# Designing a minibinder for a colicin D immunity protein domain

The target is a colicin D immunity protein domain-containing protein from Eubacteriales.

Target sequence: MNELQNILWRIAEFLGDEAAKENDLSLWLEFFICENYETISAISADIARFLNDDIVDICEQTEPGLEGTQFRKQIADAYYKLLEMVKRVNDANAHQ

Starting binder: SQEIKDVAILKPILKALFAKALERDGEITESSTNEVAAVYRAIRRGHKAGKIDLKEALEDVINN

Here is the predicted structure of the unmutated complex.
């Protein structure tokens, strides 16, 4: 499972669990994207920028113990955009 | 690109922040993770605002 699949899996797990804490996902995402940025960028520079700019900016709104923010809605919207980007990368690779 | 160069410095900053928390507390907890995240975000935001040099921030974290 590559780094992108790990990100997609972790976000999907959060979206399917109404009890999951916003801050737990947000910190994991921000740190995981930082640690794996070079590897992700090698797969797709556009995906790496989207993760580091758009998704990380969403993540930075969370605080320990704070729930009911716009995070869940915003991360869901970003998740579907990410799925489209990954599909386009996979489609491009399949035609090579 | 500039993002790759920035992340290349942000990554050791994050590692150093966790190392300092571990040295202070003997373990990494939810509380120490939240503390590291707050400092990391402040550094990242300060850099995006043109107020923080990442190499200087790294040296500050390492030396304190």
């Amino acid at each position: 499972m590559n780094e992108l699949q790990n990100i997609l899996w972790r976000i999907a797990e959060f979206l399917g669990d109404e009890a999951a804490k916003e801050n737990d996902l947000s910190l994991w995402l921000e740190f995981f994207i930082c640690e794996n940025y070079e590897t992700i960028s090698a797969i797709s520079a556009d995906i790496a920028r989207f993760l580091n700019d758009d998704i990380v900016d969403i993540c930075e709104q969370t605080e320990p113990g704070l729930e009911g923010t716009q995070f869940r809605k915003q991360i869901a919207d970003a998740y579907y955009k990410l799925l489209e980007m990954v599909k386009r990368v996979n489609d491009a690779n399949a035609h090579q | 690109s500039q993002e790759i160069k920035d992340v290349a410095i942000l990554k050791p900053i994050l590692k150093a922040l966790f190392a300092k928390a571990l040295e202070r507390d003997g373990e990494i907890t939810e509380s120490s993770t939240n503390e590291v995240a707050a400092v990391y975000r402040a550094i990242r935001r300060g850099h995006k605002a043109g107020k923080i040099d990442l190499k200087e921030a790294l040296e500050d974290v390492i030396n304190n």

Every structure and binding effect below is a computed best guess, and none has been measured.

Mutant 1. What happens to predicted affinity when the binder takes L to W at position 14? This first-helix leucine packs against the target's F31 and C34. Result: it falls steeply. W14 keeps those partners and reaches E35, which also pairs with the binder's K15. But the binder's A37 loses F31 and its Y40 loses C34, so the bulky ring may be crowding out the second helix.

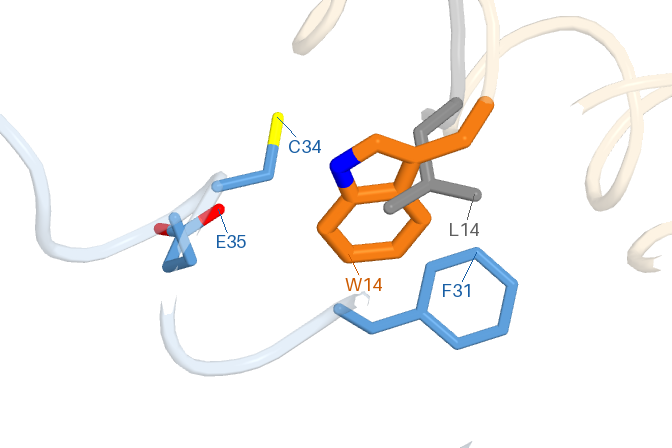
L to W at position 14 beside target F31, C34 and E35, with the old side chain gray, the new one orange and target residues blue. The close-ups each come from a single predicted structure, whose polar contacts are dashed; the text counts only contacts that most of the models share.

Mutant 2. Is F to K at position 18 a good or bad idea for binding? F18, in the first helix, rests on the target's F31. Result: a bad idea, as predicted binding drops. The lysine still touches F31 and forms a salt bridge with E35, but that probably cannot replace one aromatic ring packed against another.

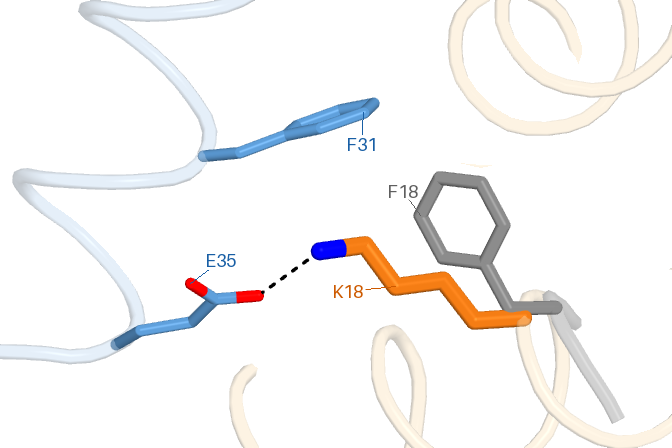
F to K at position 18, with target F31 and E35.

Mutant 3. Which way, if any, does R to E at position 44 move binding? From the second helix, R44 forms salt bridges with the target's D57 and E60, hydrogen-bonds to the N52 backbone and packs on V56. Result: far downward in the prediction, with no reliable bound arrangement. A negative charge would likely be repelled by this acidic patch.

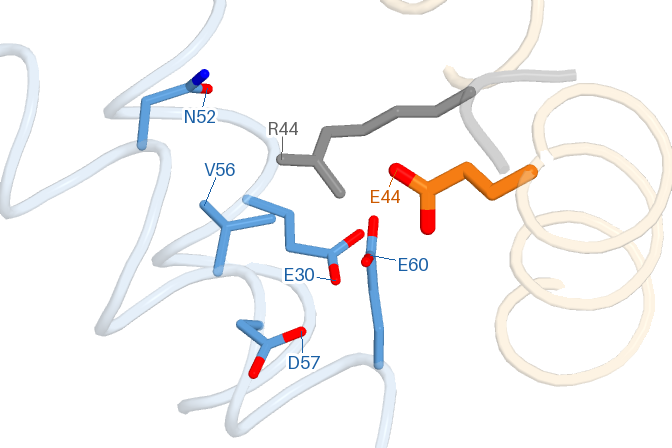
R to E at position 44, with target E30, N52, V56, D57 and E60.

Mutant 4. Will N to V at position 34 let the binder engage more strongly? N34, in the second helix, hydrogen-bonds to the target's N23 and lies against P64. Result: no, it is predicted to engage less strongly. Valine keeps the P64 contact but has no polar group for N23, which plausibly explains the loss.

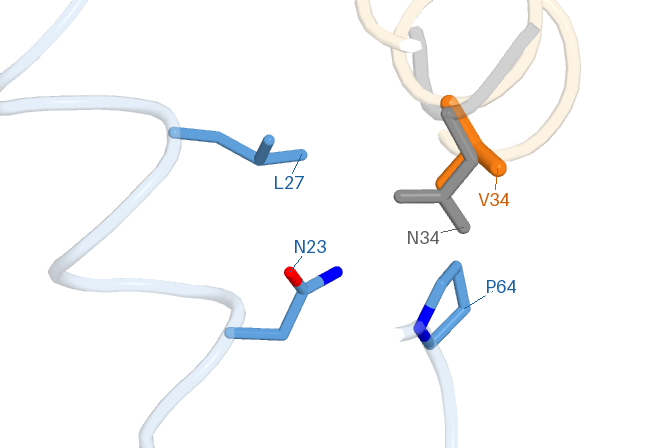
N to V at position 34, with target N23, L27 and P64.

Mutant 5. What does R to V at position 44 do to affinity? Here the arginine that spans the target's N52, V56, D57 and E60 gives way to a small hydrophobic residue. Result: predicted affinity plunges, and the binder cannot be placed with confidence. Valine adds no opposing charge, so losing arginine's reach and positive tip seems damaging enough.

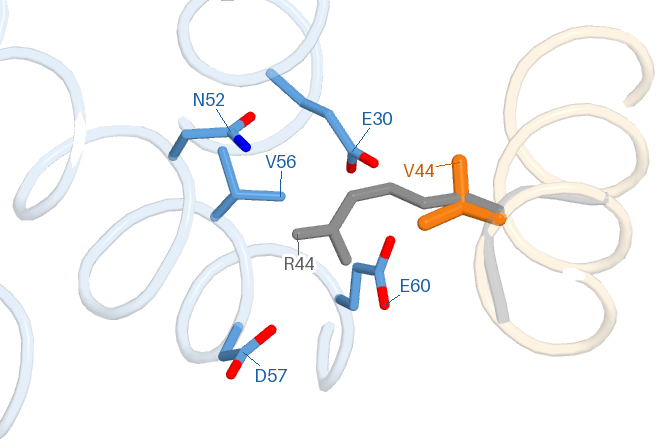
R to V at position 44, overlaid on the parent's pose, with target E30, N52, V56, D57 and E60.

Mutant 6. How about I to V at position 4 with L to K at position 14: good idea or bad? In the first helix, I4 packs on the target's Y37, and L14 on F31 and C34. Result: bad, with a large predicted drop. V4 only grazes Y37, while K14 keeps F31 but trades C34 for a salt bridge with E35. Thinner hydrophobic packing is a likely cause, though either substitution could be responsible.

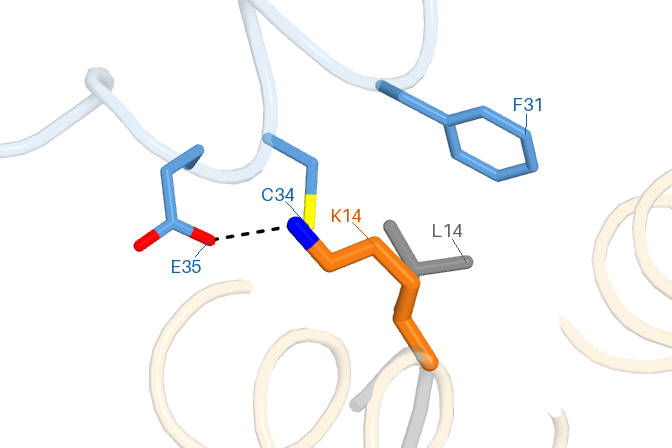
L to K at position 14, with target F31, C34 and E35.

Mutant 7. Where does binding go with A to K at position 37 and Y to A at position 40? In the second helix, A37 sits against the target's L27 and F31, and Y40 against its E30 and C34. Result: sharply downward by prediction, leaving no trustworthy pose. Lysine may not fit the hydrophobic spot, and alanine may leave a gap, but their effects cannot be separated.

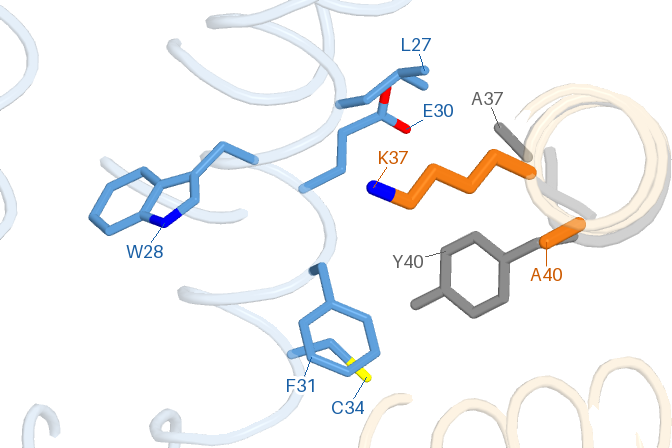
A to K at position 37 and Y to A at position 40, with target L27, W28, E30, F31 and C34.

Mutant 8. Does N to S at position 34 strengthen the binder's hold? The asparagine bonds to the target's N23 and packs on P64. Result: no, the modelled hold is much weaker. Serine merely brushes N23, L27 and P64. Although polar, it seems too short to keep either the hydrogen bond or the packing that valine preserves.

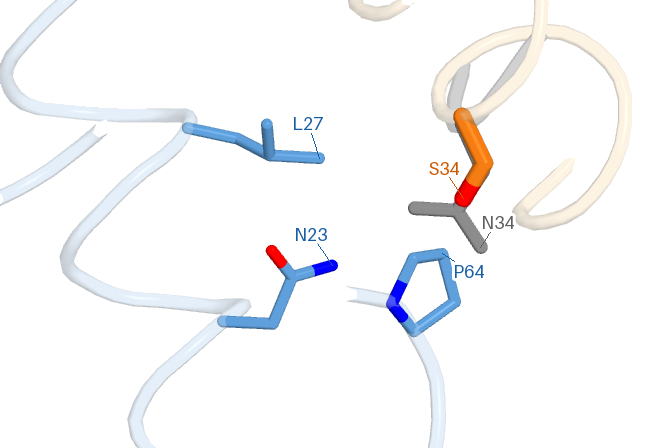
N to S at position 34, with target N23, L27 and P64.

Mutant 9. What becomes of affinity with A to F at position 37 and R to H at position 41? A37 faces the target's L27 and F31. One turn along, R41 forms a salt bridge with the target's E30, bonds to the C59 and T62 backbones and packs on E60. Result: computed affinity falls a long way, and no convincing complex emerges. Crowding at 37, lost reach at 41 or both could be to blame.

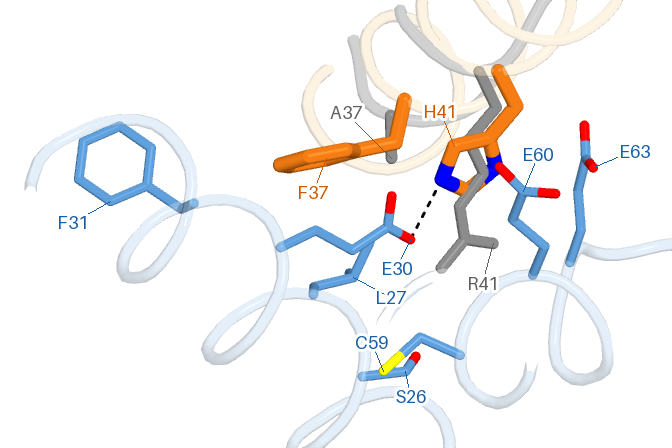
A to F at position 37 and R to H at position 41, with target S26, L27, E30, F31, C59, E60 and E63.

Mutant 10. Good idea or bad: T to L at position 33 plus A to D at position 37? The second helix's T33 skims the target's L27 and F31, where A37 packs. Result: bad, as predicted binding drops heavily and the pose is uncertain. Pressing aspartate's charge against hydrophobic residues is probably costly, though the leucine may contribute.

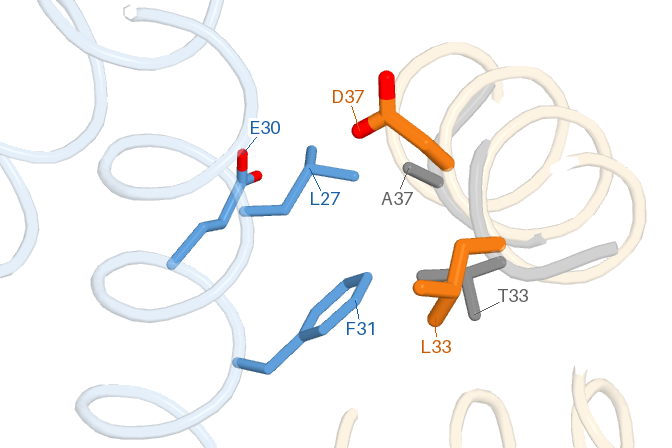
T to L at position 33 and A to D at position 37, overlaid on the parent's pose, with target L27, E30 and F31.

Mutant 11. In what direction do I to N at position 4 and R to Y at position 45 push binding? I4 leans on the target's Y37, and R45, in the second helix, pairs with E60. Result: steeply downward in the prediction, without a dependable pose. The mutant gives up both a hydrophobic side chain and a positive charge, and either might matter more.

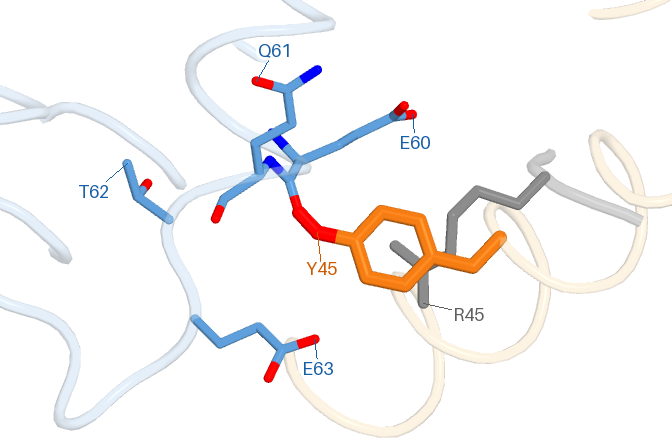
R to Y at position 45, with target E60, Q61, T62 and E63.

Mutant 12. Will R to Y at position 41 give a firmer grip? R41 ties the target's E30 to the backbone at C59 and T62. Result: no, the expected grip is far weaker, and the binder's placement is unresolved. This substitution stands alone, suggesting that a ring cannot stand in for arginine's charge and hydrogen bond donors.

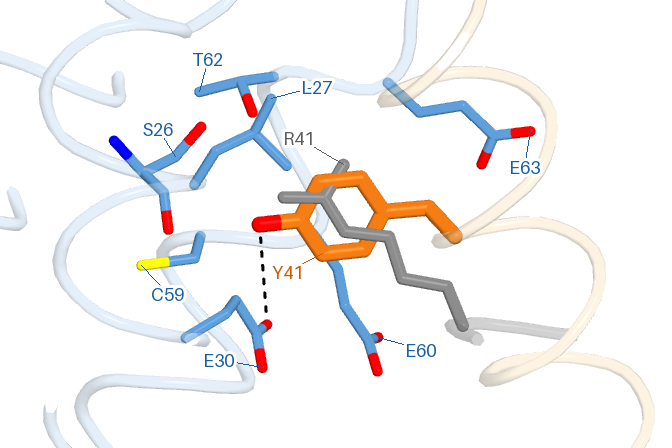
R to Y at position 41, with target S26, L27, E30, C59, E60, T62 and E63.

Mutant 13. How does affinity respond to R to H at position 44? The arginine engages the target's N52, V56, D57 and E60. Result: predicted affinity falls, though less than with glutamate or valine. H44 retains only a hydrogen bond to E60, and the binder's R41 loses its bond to the T62 backbone. Shorter and mostly uncharged, histidine appears to do just part of the job.

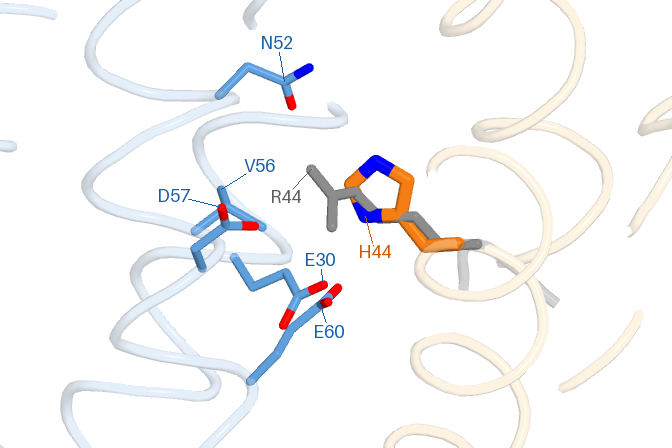
R to H at position 44, with target E30, N52, V56, D57 and E60.

Mutant 14. Is I to L at position 4 a good or bad move? I4 packs on the target's Y37. Result: a good move, as predicted affinity rises. L4 keeps Y37 and also packs on E38, although the binder's E3 slips off the target's R49. Leucine branches farther from the backbone, which may help it cover this surface, and it generally suits helices better. This mutant becomes the parent sequence.

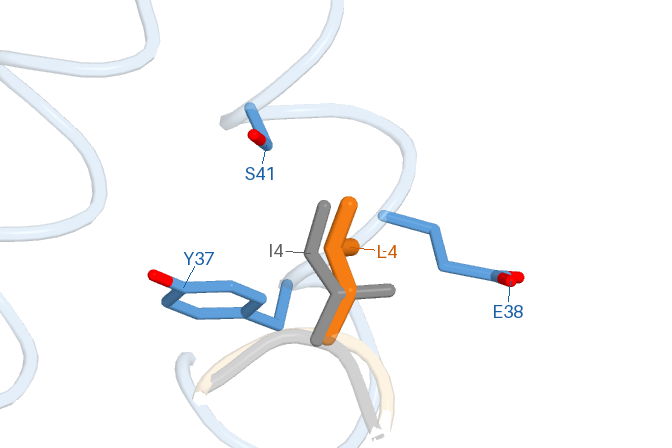
I to L at position 4, with target Y37, E38 and S41.

Mutant 15. Which way does binding move with K to H at position 15 and L to K at position 22? Neither first-helix residue touches the target consistently. Result: upward, according to the prediction. H15 hydrogen-bonds to the target's E35, the binder's K11 gains a salt bridge with E35, and its R44 packs on E60. K22 stays clear of the target. Better pairing around E35 may explain the gain, but neither substitution is tested alone. Both join L4 in the parent sequence.

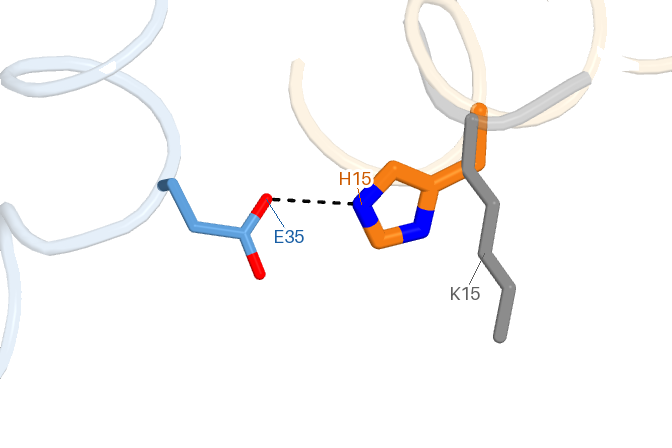
K to H at position 15, with target E35.

Mutant 16. Will N to Y at position 34 and A to F at position 37 tighten binding? N34 meets the target's N23 and P64, and A37 its L27 and F31. Result: no, modelled binding is far looser. Y34 keeps P64 but loses the N23 bond. F37 adds contact with the target's E30, yet the binder's Y40 loses E30 and C34, and R41 loses a bond to S26. Together, the rings may prop the helix away.

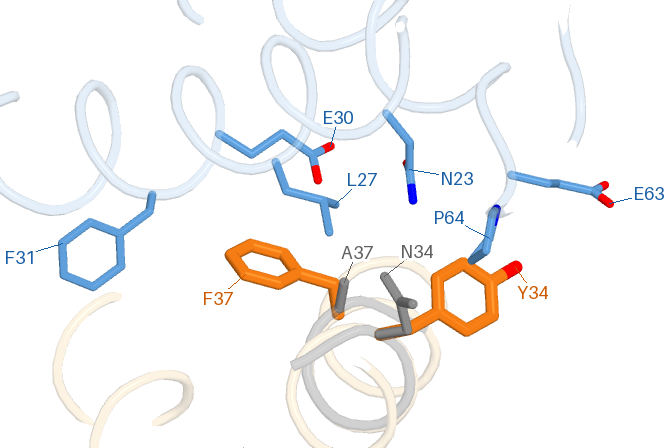
N to Y at position 34 and A to F at position 37, with target N23, L27, E30, F31, E63 and P64.

Mutant 17. What happens to affinity with L to A at position 10 and R to K at position 45? L10, in the first helix, lightly touches the target's C34, while R45 pairs with E60. Result: predicted affinity tumbles. A10 still grazes C34, but K45 touches E60 without a salt bridge, and the binder's Y40 and R44 lose packing on C34 and E60, respectively. The lost charge pair, weaker support from position 10 or both could account for it.

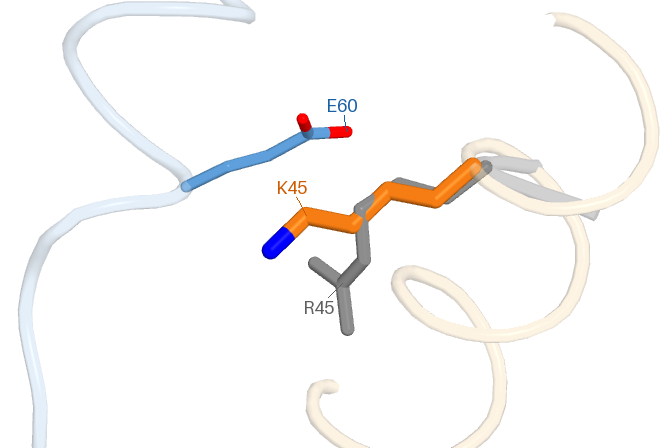
R to K at position 45, with target E60.

Mutant 18. Good or bad for binding: L to I at position 4 with L to Q at position 10? L4 covers the target's Y37 and E38, and L10 just reaches C34. Result: bad, with a large computed drop. Restoring isoleucine gives up E38, the binder's R44 stops packing on E60, and Q10 still skims C34. These contacts hardly explain so steep a fall. Perhaps L10 supports the binder's own fold.

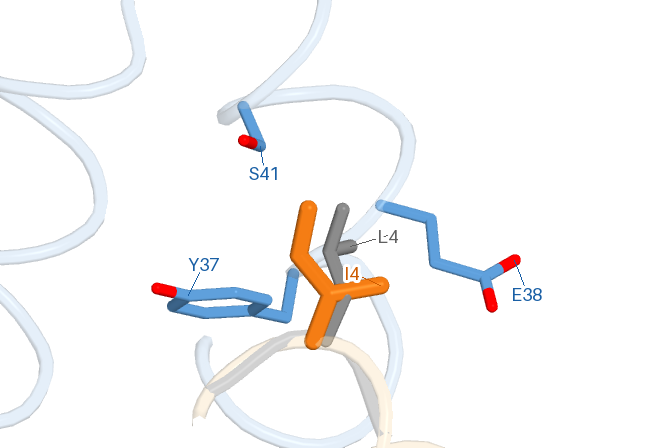
L to I at position 4, with target Y37, E38 and S41.

Mutant 19. Where does K to N at position 11 take binding? From the first helix, K11 packs on the target's E35, bonds to its backbone and pairs with its charge. Result: far downward in the prediction. N11 makes only glancing contact with C34 and E35, and is probably too short, as well as uncharged, to replace lysine. The parent sequence stays unchanged.

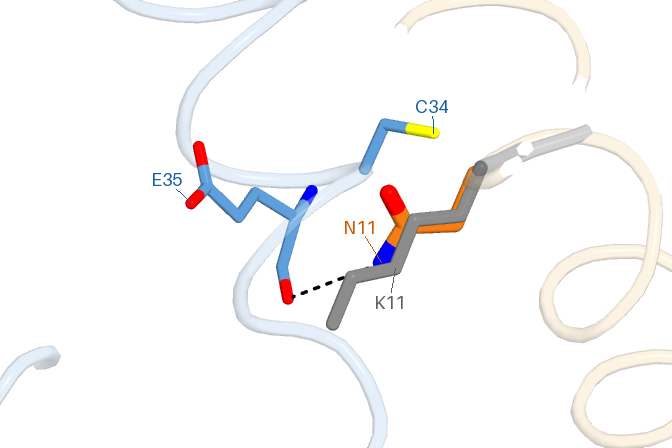
K to N at position 11, with target C34 and E35.

The best design is mutant 15, carrying I to L at position 4, K to H at position 15 and L to K at position 22. It is predicted to bind far better than the starting binder, with a confidently modelled interface.

Final binder: SQELKDVAILKPILHALFAKAKERDGEITESSTNEVAAVYRAIRRGHKAGKIDLKEALEDVINN

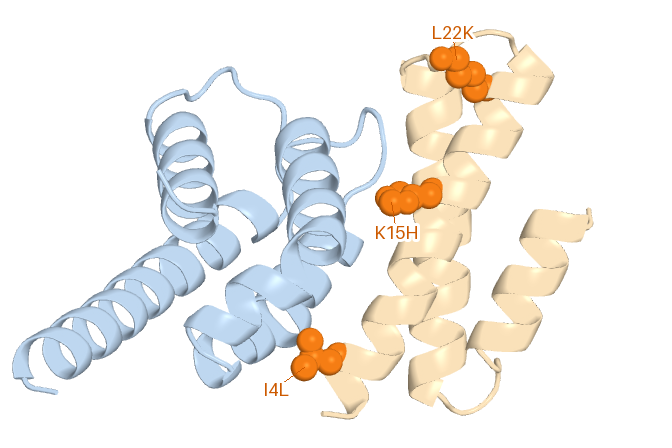
The whole final complex, with the target pale blue, the binder pale orange and side chains that differ from the start as orange spheres.

So what does this target want? The predictions favor long, positive side chains facing its acidic residues. The binder's R41 serves the target's E30 and nearby backbone, R44 spans D57 and E60, and K11 holds E35. R45 and K48 add pairings with E60 and D57, though R45 changes only alongside other substitutions and K48 is untested.

They also favor closely fitted hydrophobic packing: the binder's L4 on the target's Y37 and E38, L14 and F18 around F31, and a small A37 beside Y40 across L27, F31 and C34. Asparagine suits binder position 34, where it reaches the target's N23. H15 with K22 helps as a pair, and L10 looks worth keeping, although the evidence for it, A37 and Y40 comes from combined substitutions.

The predictions argue against shortening or neutralizing K11, R41 or R44, putting an acid at 44, and adding bulk or charge at 14 or, less certainly, 37. They also discourage trading F18's ring for a salt bridge: a new contact can cost more than it brings when existing packing has to give way.